Scientist: A tryptophan on a strand, just ahead of a short helix, marks this site on a DUF4258 domain-containing protein from Bacillota. Our binder is a 73-residue minibinder.

The target is: MTLMEFPAEEGCMKERLLQTIRQRCAGRKMQWTNHMMFRIMQRGISLADVSHVLQTGEIIEMYPTDYPYPSCLVSGYVENHACIHVVCGVGPCDLHLITAYRPDPEQWDDDGKIRKEISS

The starting design is: QNPLAGYPNYTVEVGGDTFPNPKTLRLSLEEAERGLRRVERFIAAAEDPKERRMYELLRDNLQAAYERARAAQ

Predicted structure:
């Protein structure tokens, strides 16, 4: 009997990770730094916006080798269909807000989910 | 080993809520001035008292950063 890698394992991991993120967000297990609070405010992004994106968005990229904790990029929408990206680290019992920003239309498609290629 | 290496400050937990760590923002004078103007808009717009309180604490940190930047001239 050979050991098999299951391609669907990544999709299962995404779903479990997203559920964890939402539970941590709802349970107020999120951590921020003063620097990050300042930066997201400077971008016109509120903590309410971040929470909404984490609770309603989808994971569009994962960074399992990030240190100290694996991290992921969640994409979602706030008022007026404005797309917000939230990067968070998934700690053993908490969630670490790393950054949040509006995706640059020069770098991302209109939905904020697909990176644009360099074009002519 | 610090598992949060690369984060300049850590948030603090008070009464079950998480707040910005009151320690050190290192900003230029211009960044602190812009931050102080913007944080007042966030305070005024916040409907949730806990969110508003978090911005008020950030304002205190921004004021301290402004004063440090002025003193360094």
């Amino acid at each position: 009997m050979t050991l098999m890698e299951f391609p669907a394992e990544e999709g299962c991991m995404k779903e479990r990770l997203l559920q964890t993120i939402r539970q941590r967000c709802a349970g107020r297990k999120m951590q921020w730094t003063n620097h990050m609070m300042f930066r997201i405010m400077q971008r016109g992004i509120s903590l309410a916006d971040v929470s909404h994106v984490l609770q309603t968005g989808e994971i569009i990229e994962m960074y399992p080798t990030d240190y100290p904790y694996p991290s992921c990029l969640v994409s979602g929408y706030v008022e007026n269909h404005a797309c917000i990206h939230v990067v968070c680290g998934v700690g053993p019992c908490d969630l670490h807000l790393i950054t949040a920003y509006r995706p640059d239309p020069e770098q991302w498609d209109d939905d904020g989910k697909i990176r644009k290629e360099i074009s002519s | 080993q610090n598992p949060l290496a690369g984060y300049p400050n850590y948030t603090v937990e008070v009464g079950g809520d998480t707040f910005p760590n009151p320690k050190t923002l290192r900003l230029s004078l211009e960044e602190a001035e812009r931050g102080l103007r913007r944080v007042e808009r966030f305070i005024a717009a916040a409907e949730d008292p806990k969110e508003r309180r978090m911005y008020e604490l950030l304002r205190d940190n921004l004021q301290a950063a402004y004063e440090r930047a002025r003193a360094a001239q």

Colleague: Every structure and binding effect here comes from computation, not measurement.

Scientist: Could you check whether L58V gives the target a stronger partner than the starting design?

Colleague: No, a weaker one is predicted. L58, on the binder's second helix, rests against target M37, F38 and M41. Valine yields no reliable placement, perhaps because it cannot reach that hydrophobic patch.

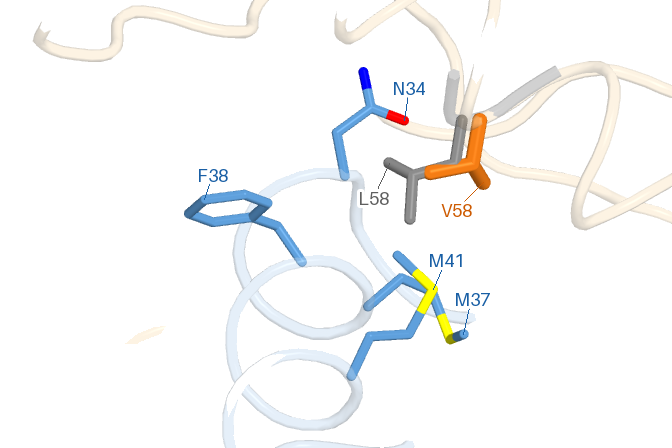
L58V beside target N34, M37, F38 and M41, with the old side chain gray, the new one orange and target residues blue. Each close-up shows one of several predicted models, with close polar atoms joined by dashes; the description keeps to bonds found in a majority of the models.

Scientist: Does Q1M+G35N improve or worsen binding?

Colleague: It worsens predicted binding. Binder Q1 has no lasting contact, while G35, on the first helix, grazes target F38 and M41. Asparagine may crowd them, but the pose is uncertain and the edits cannot be separated.

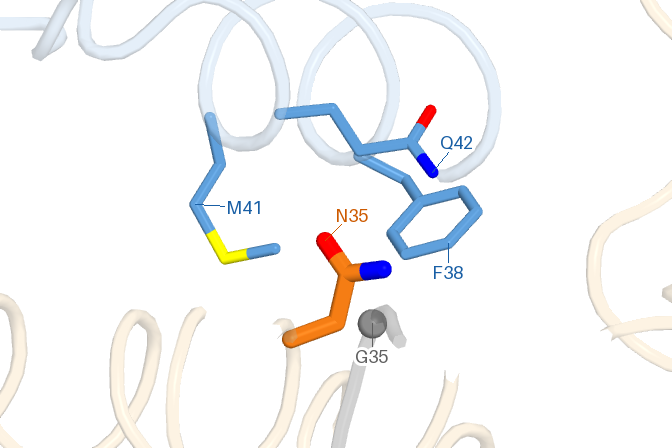
G35N beside target F38, M41 and Q42.

Scientist: Suppose L27F were introduced. What would happen to binding?

Colleague: It is expected to weaken. Binder loop residue L27 leans on target F38. The variant finds no settled pose, suggesting that a larger ring fits poorly there.

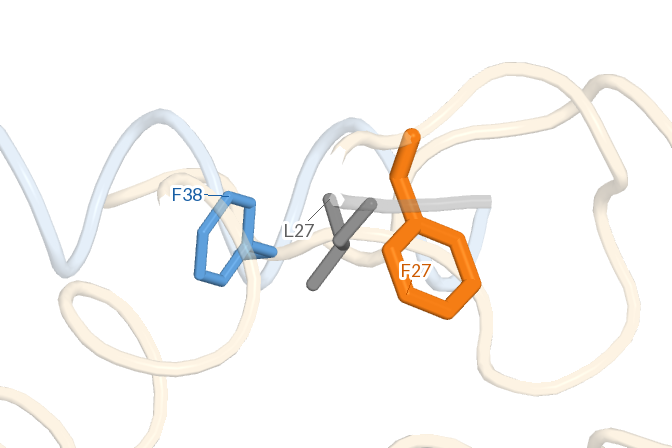
L27F laid onto the earlier pose, beside target F38.

Scientist: Does T24P make a stronger partner?

Colleague: Yes, a stronger one is predicted, and it becomes the running best. This binder loop threonine has no persistent contact, and proline only brushes target H35. Contacts explain little, though proline may stiffen the loop.

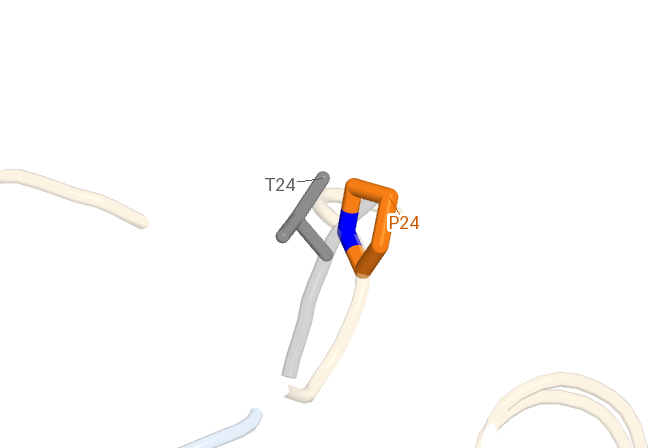
T24P, with no target residue close enough to draw.

Scientist: Can you tell me whether V39I improves or worsens binding?

Colleague: Neither; it is modelled as neutral, so valine stays. Both side chains meet target M41 from the binder's first helix, although with isoleucine, binder L58 loses touch with that methionine.

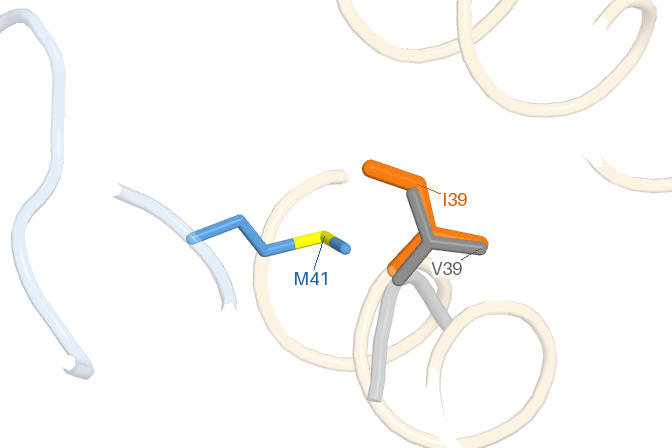
V39I beside target M41.

Scientist: What would happen with E51K?

Colleague: Predicted binding weakens sharply. E51, on the binder's second helix, lies against target L47 and A48 and hydrogen-bonds to the A48 backbone. Lysine cannot accept a hydrogen bond, which may explain why no dependable pose emerges.

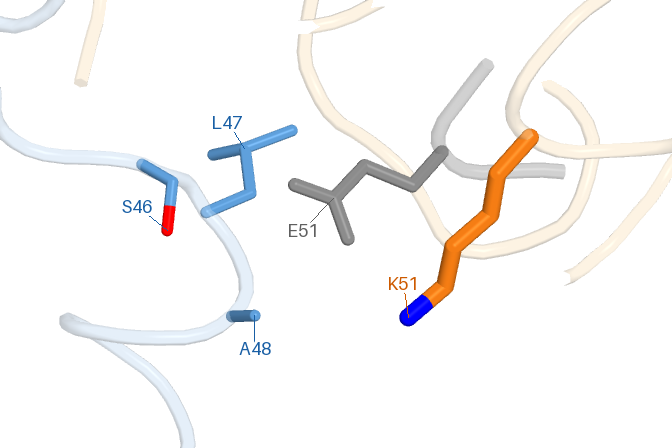
E51K laid onto the earlier pose, beside target S46, L47 and A48.

Scientist: Is D17E+Y55M a stronger partner than the running best?

Colleague: No, a far weaker one is predicted, with uncertain placement. Binder strand residue D17 skims target R28, while second-helix Y55 contacts target M37 and hydrogen-bonds to the target's L47 backbone. Losing tyrosine's hydroxyl could matter, but this step isolates neither edit.

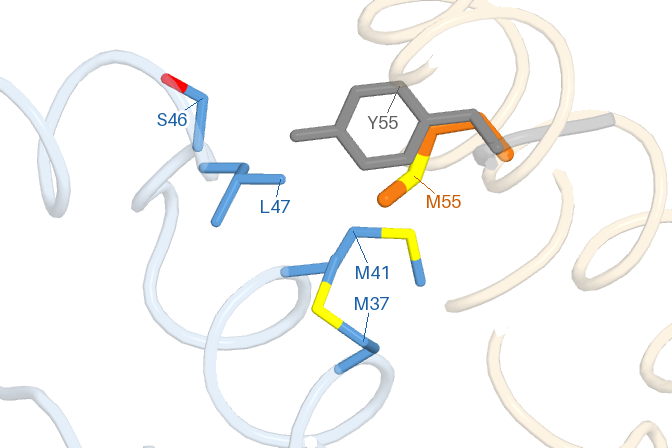
Y55M beside target M37, M41, S46 and L47.

Scientist: Does V39W+E51L help or hurt?

Colleague: It greatly worsens computed binding and leaves the pose unresolved. Tryptophan may be too bulky where binder V39 meets target M41, and leucine cannot keep binder E51's hydrogen bond to target A48. Either or both could be responsible.

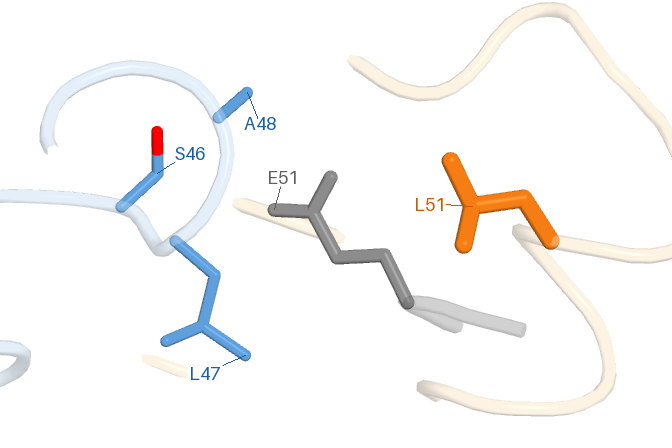
E51L laid onto the earlier pose, beside target S46, L47 and A48.

Scientist: Suppose the binder carried L62Y?

Colleague: Binding is expected to weaken. L62, on the binder's second helix, sits against target F38. Tyrosine gives no convincing pose; as at binder position 27, leucine seems to fit that ring better than another aromatic.

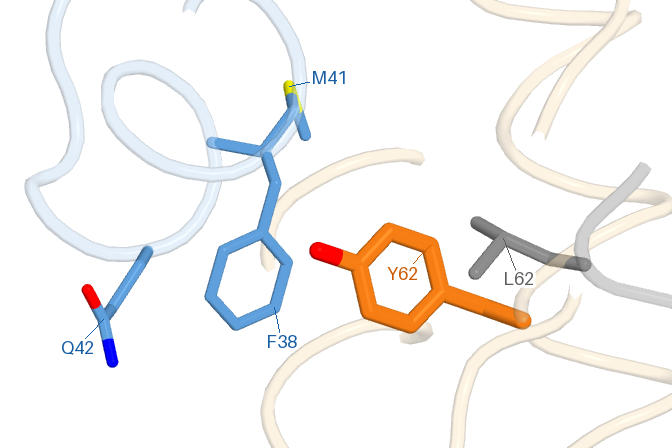
L62Y beside target F38, M41 and Q42.

Scientist: Would P22T give the target a stronger partner?

Colleague: No, an equivalent one is predicted, so proline stays. Its faint contact from the binder loop to target N34 disappears, as does binder M54's contact with target L47, apparently at little cost.

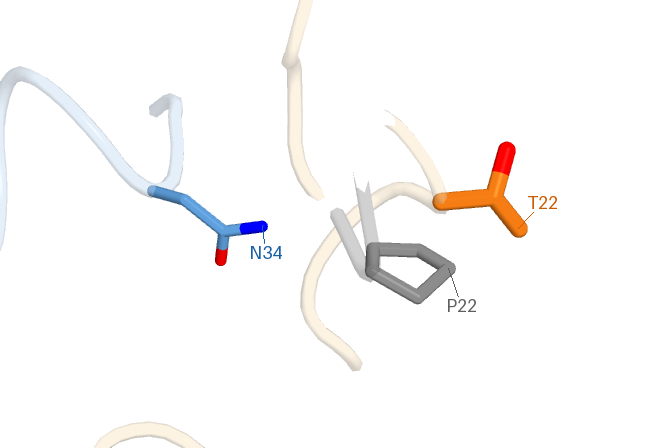
P22T beside target N34.

Scientist: Does L25G improve or worsen binding?

Colleague: It worsens modelled binding greatly. Binder loop residue L25 nestles against target N34 and H35. Glycine removes that side chain and may loosen the loop, and no trustworthy pose remains.

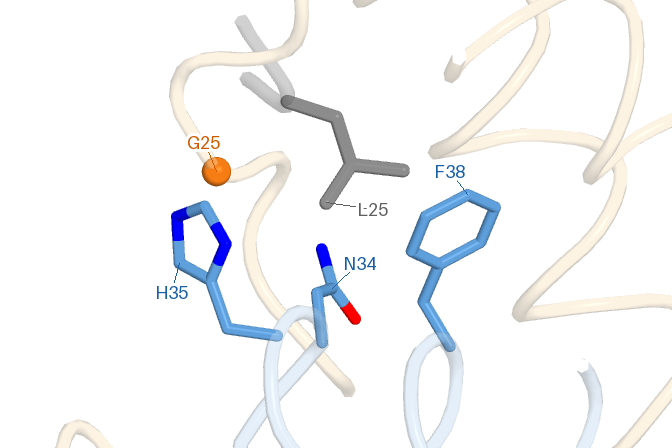
L25G beside target N34, H35 and F38.

Scientist: What if Y10R were introduced?

Colleague: Little change is predicted, and tyrosine stays. Binder loop residue Y10 contacts target T33 and H96, whereas arginine just grazes target W32. Binder T11 also loses its backbone hydrogen bond to W32, so these contacts seem dispensable here.

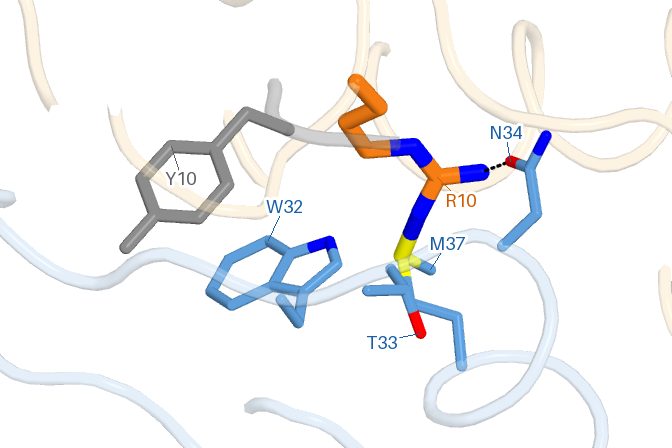
Y10R, with the old binder laid onto the new pose, beside target W32, T33, N34 and M37.

Scientist: Could you check whether A5M makes a stronger partner?

Colleague: No, an equivalent one is computed, so alanine stays. It has no stable contact from its binder loop, and methionine only brushes target P68, probably too lightly to matter.

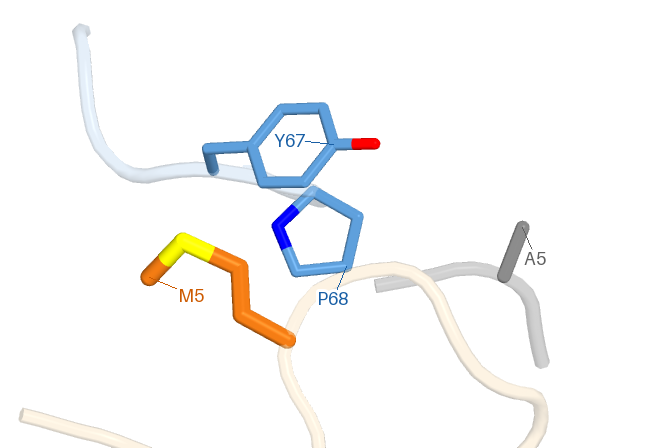
A5M, with the old binder laid onto the new pose, beside target Y67 and P68.

Scientist: Does D17M+K50A improve or worsen binding?

Colleague: It improves predicted binding greatly and becomes the running best. Where binder D17 skimmed target R28, methionine lies along R28, M30 and W32, with a backbone hydrogen bond to R28. On the binder's second helix, K50A removes a positive charge beside that same arginine.

The pose shifts. Binder T18 now pairs its backbone with target M30 and W32, and binder F19 meets target N34. Binder T11 releases W32, and binder N21 loses its hydrogen bond to N34. Hydrophobic packing, strand pairing and reduced repulsion may all contribute, so neither edit gets sole credit.

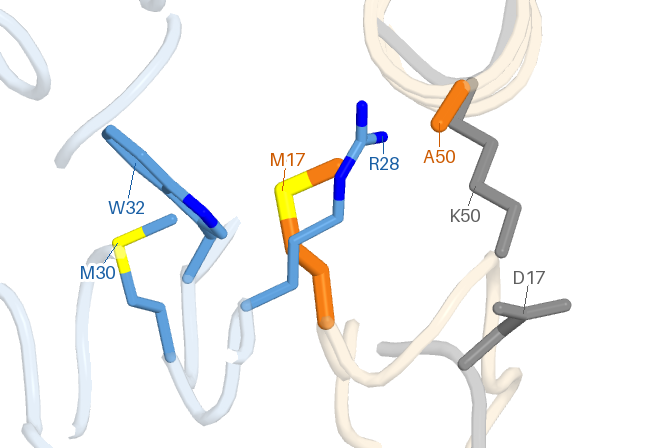
D17M+K50A, with the old binder laid onto the new pose, beside target R28, M30 and W32.

Scientist: Suppose L25G were introduced into this design?

Colleague: Predicted binding again weakens sharply, with no clear placement. Binder L25 still rests on target N34 and H35 in the running best, and the new strand pairing apparently cannot make up for losing it.

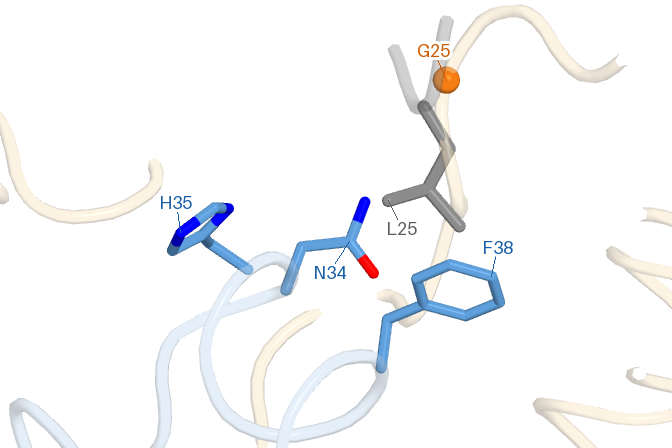
L25G beside target N34, H35 and F38.

Scientist: Does M17L give a stronger partner than the running best?

Colleague: No, a far weaker one is predicted. Leucine still touches target R28 but loses the backbone bond there and the packing against target M30 and W32. Binder T18's strand pairing and F19's contact go too. New contacts from binder Y7 to target T33 and binder F42 to target I45 do not compensate. Methionine's longer, unbranched chain may be what seats the strand.

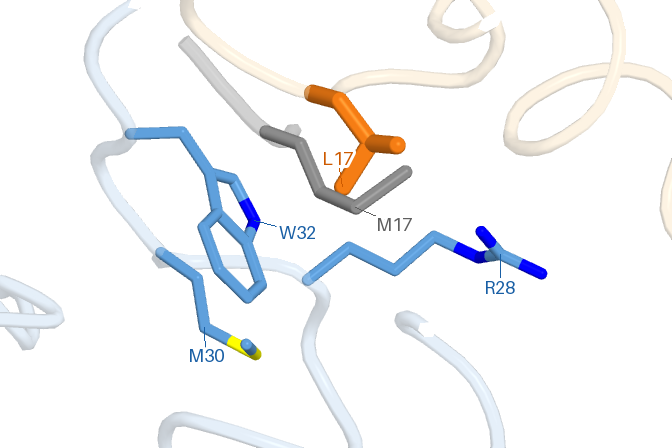
M17L beside target R28, M30 and W32.

Scientist: Can you tell me whether P20K improves or worsens binding?

Colleague: It improves modelled binding and becomes the running best. Binder strand residue P20 touches target Q31. Lysine keeps that contact, hydrogen-bonds to Q31 and pairs its backbone with target W32 and N34. Proline lacks a backbone NH, so restoring one plausibly extends the pairing.

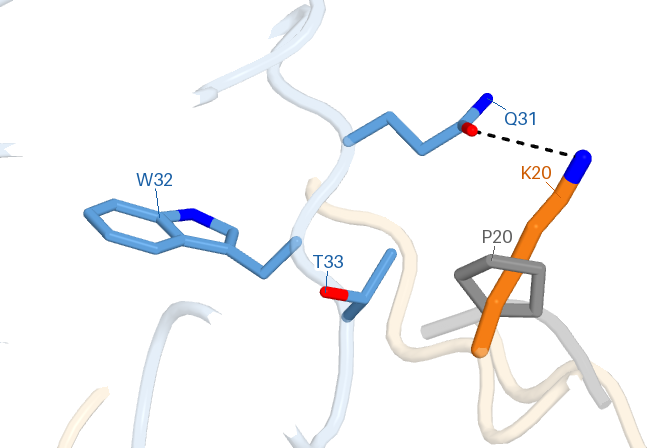
P20K beside target Q31, W32 and T33.

Scientist: What would happen with L25F?

Colleague: Little change is expected, so leucine stays. Both side chains cover target N34, H35 and F38, suggesting that either supplies the bulk glycine lacks. With phenylalanine, hydrogen bonds from binder K20 to target Q31 and binder P24 to target H35 disappear.

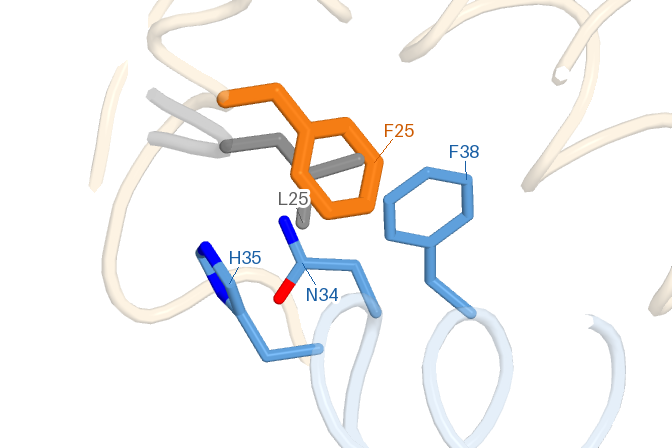
L25F beside target N34, H35 and F38.

Scientist: Would R38Y make a stronger partner?

Colleague: No, an equivalent one is predicted, and arginine stays. From the binder's first helix, either residue lies against target M41 and Q42, so packing may matter more than charge. The variant loses binder P24's hydrogen bond to target H35.

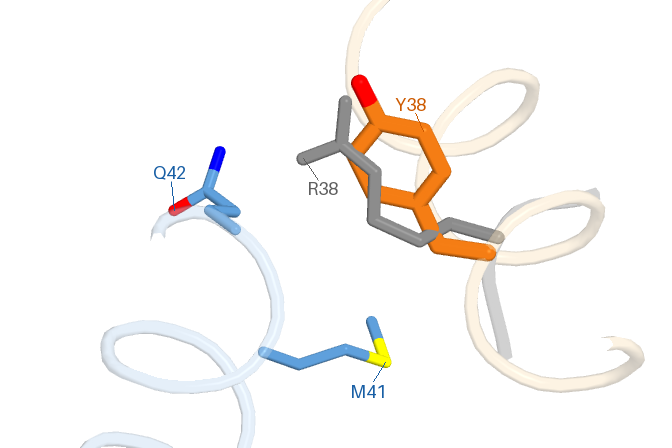
R38Y beside target M41 and Q42.

Scientist: Which design ranks best overall?

Colleague: The one carrying D17M+P20K+T24P+K50A, predicted to bind far better than the start, with a confidently modelled interface.

Its sequence is: QNPLAGYPNYTVEVGGMTFKNPKPLRLSLEEAERGLRRVERFIAAAEDPAERRMYELLRDNLQAAYERARAAQ

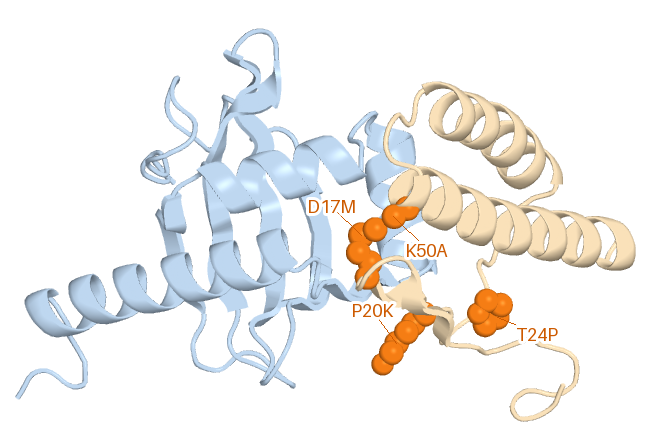
The whole final complex, with the target pale blue, the binder pale orange and side chains that differ from the start as orange spheres.

Scientist: So what does this target want from a binder?

Colleague: The predictions favor a binder strand paired along target R28 to N34, with methionine at binder position 17 reaching target M30 and W32, and lysine rather than proline at 20. Alanine at binder 50, near target R28, is favored in combination with that methionine.

Around target H35, M37, F38 and M41, they favor hydrophobic cover: binder leucines at 27, 58 and 62, leucine or phenylalanine at 25, and valine or isoleucine at 39, with proline at 24 in the loop. They also favor keeping binder E51 and Y55 against target L47 and A48, though Y55 is never edited alone.

In the binder, they argue against leucine at 17, glycine at 25, lysine at 51, a shorter side chain at 58, and aromatic rings at 27 or 62.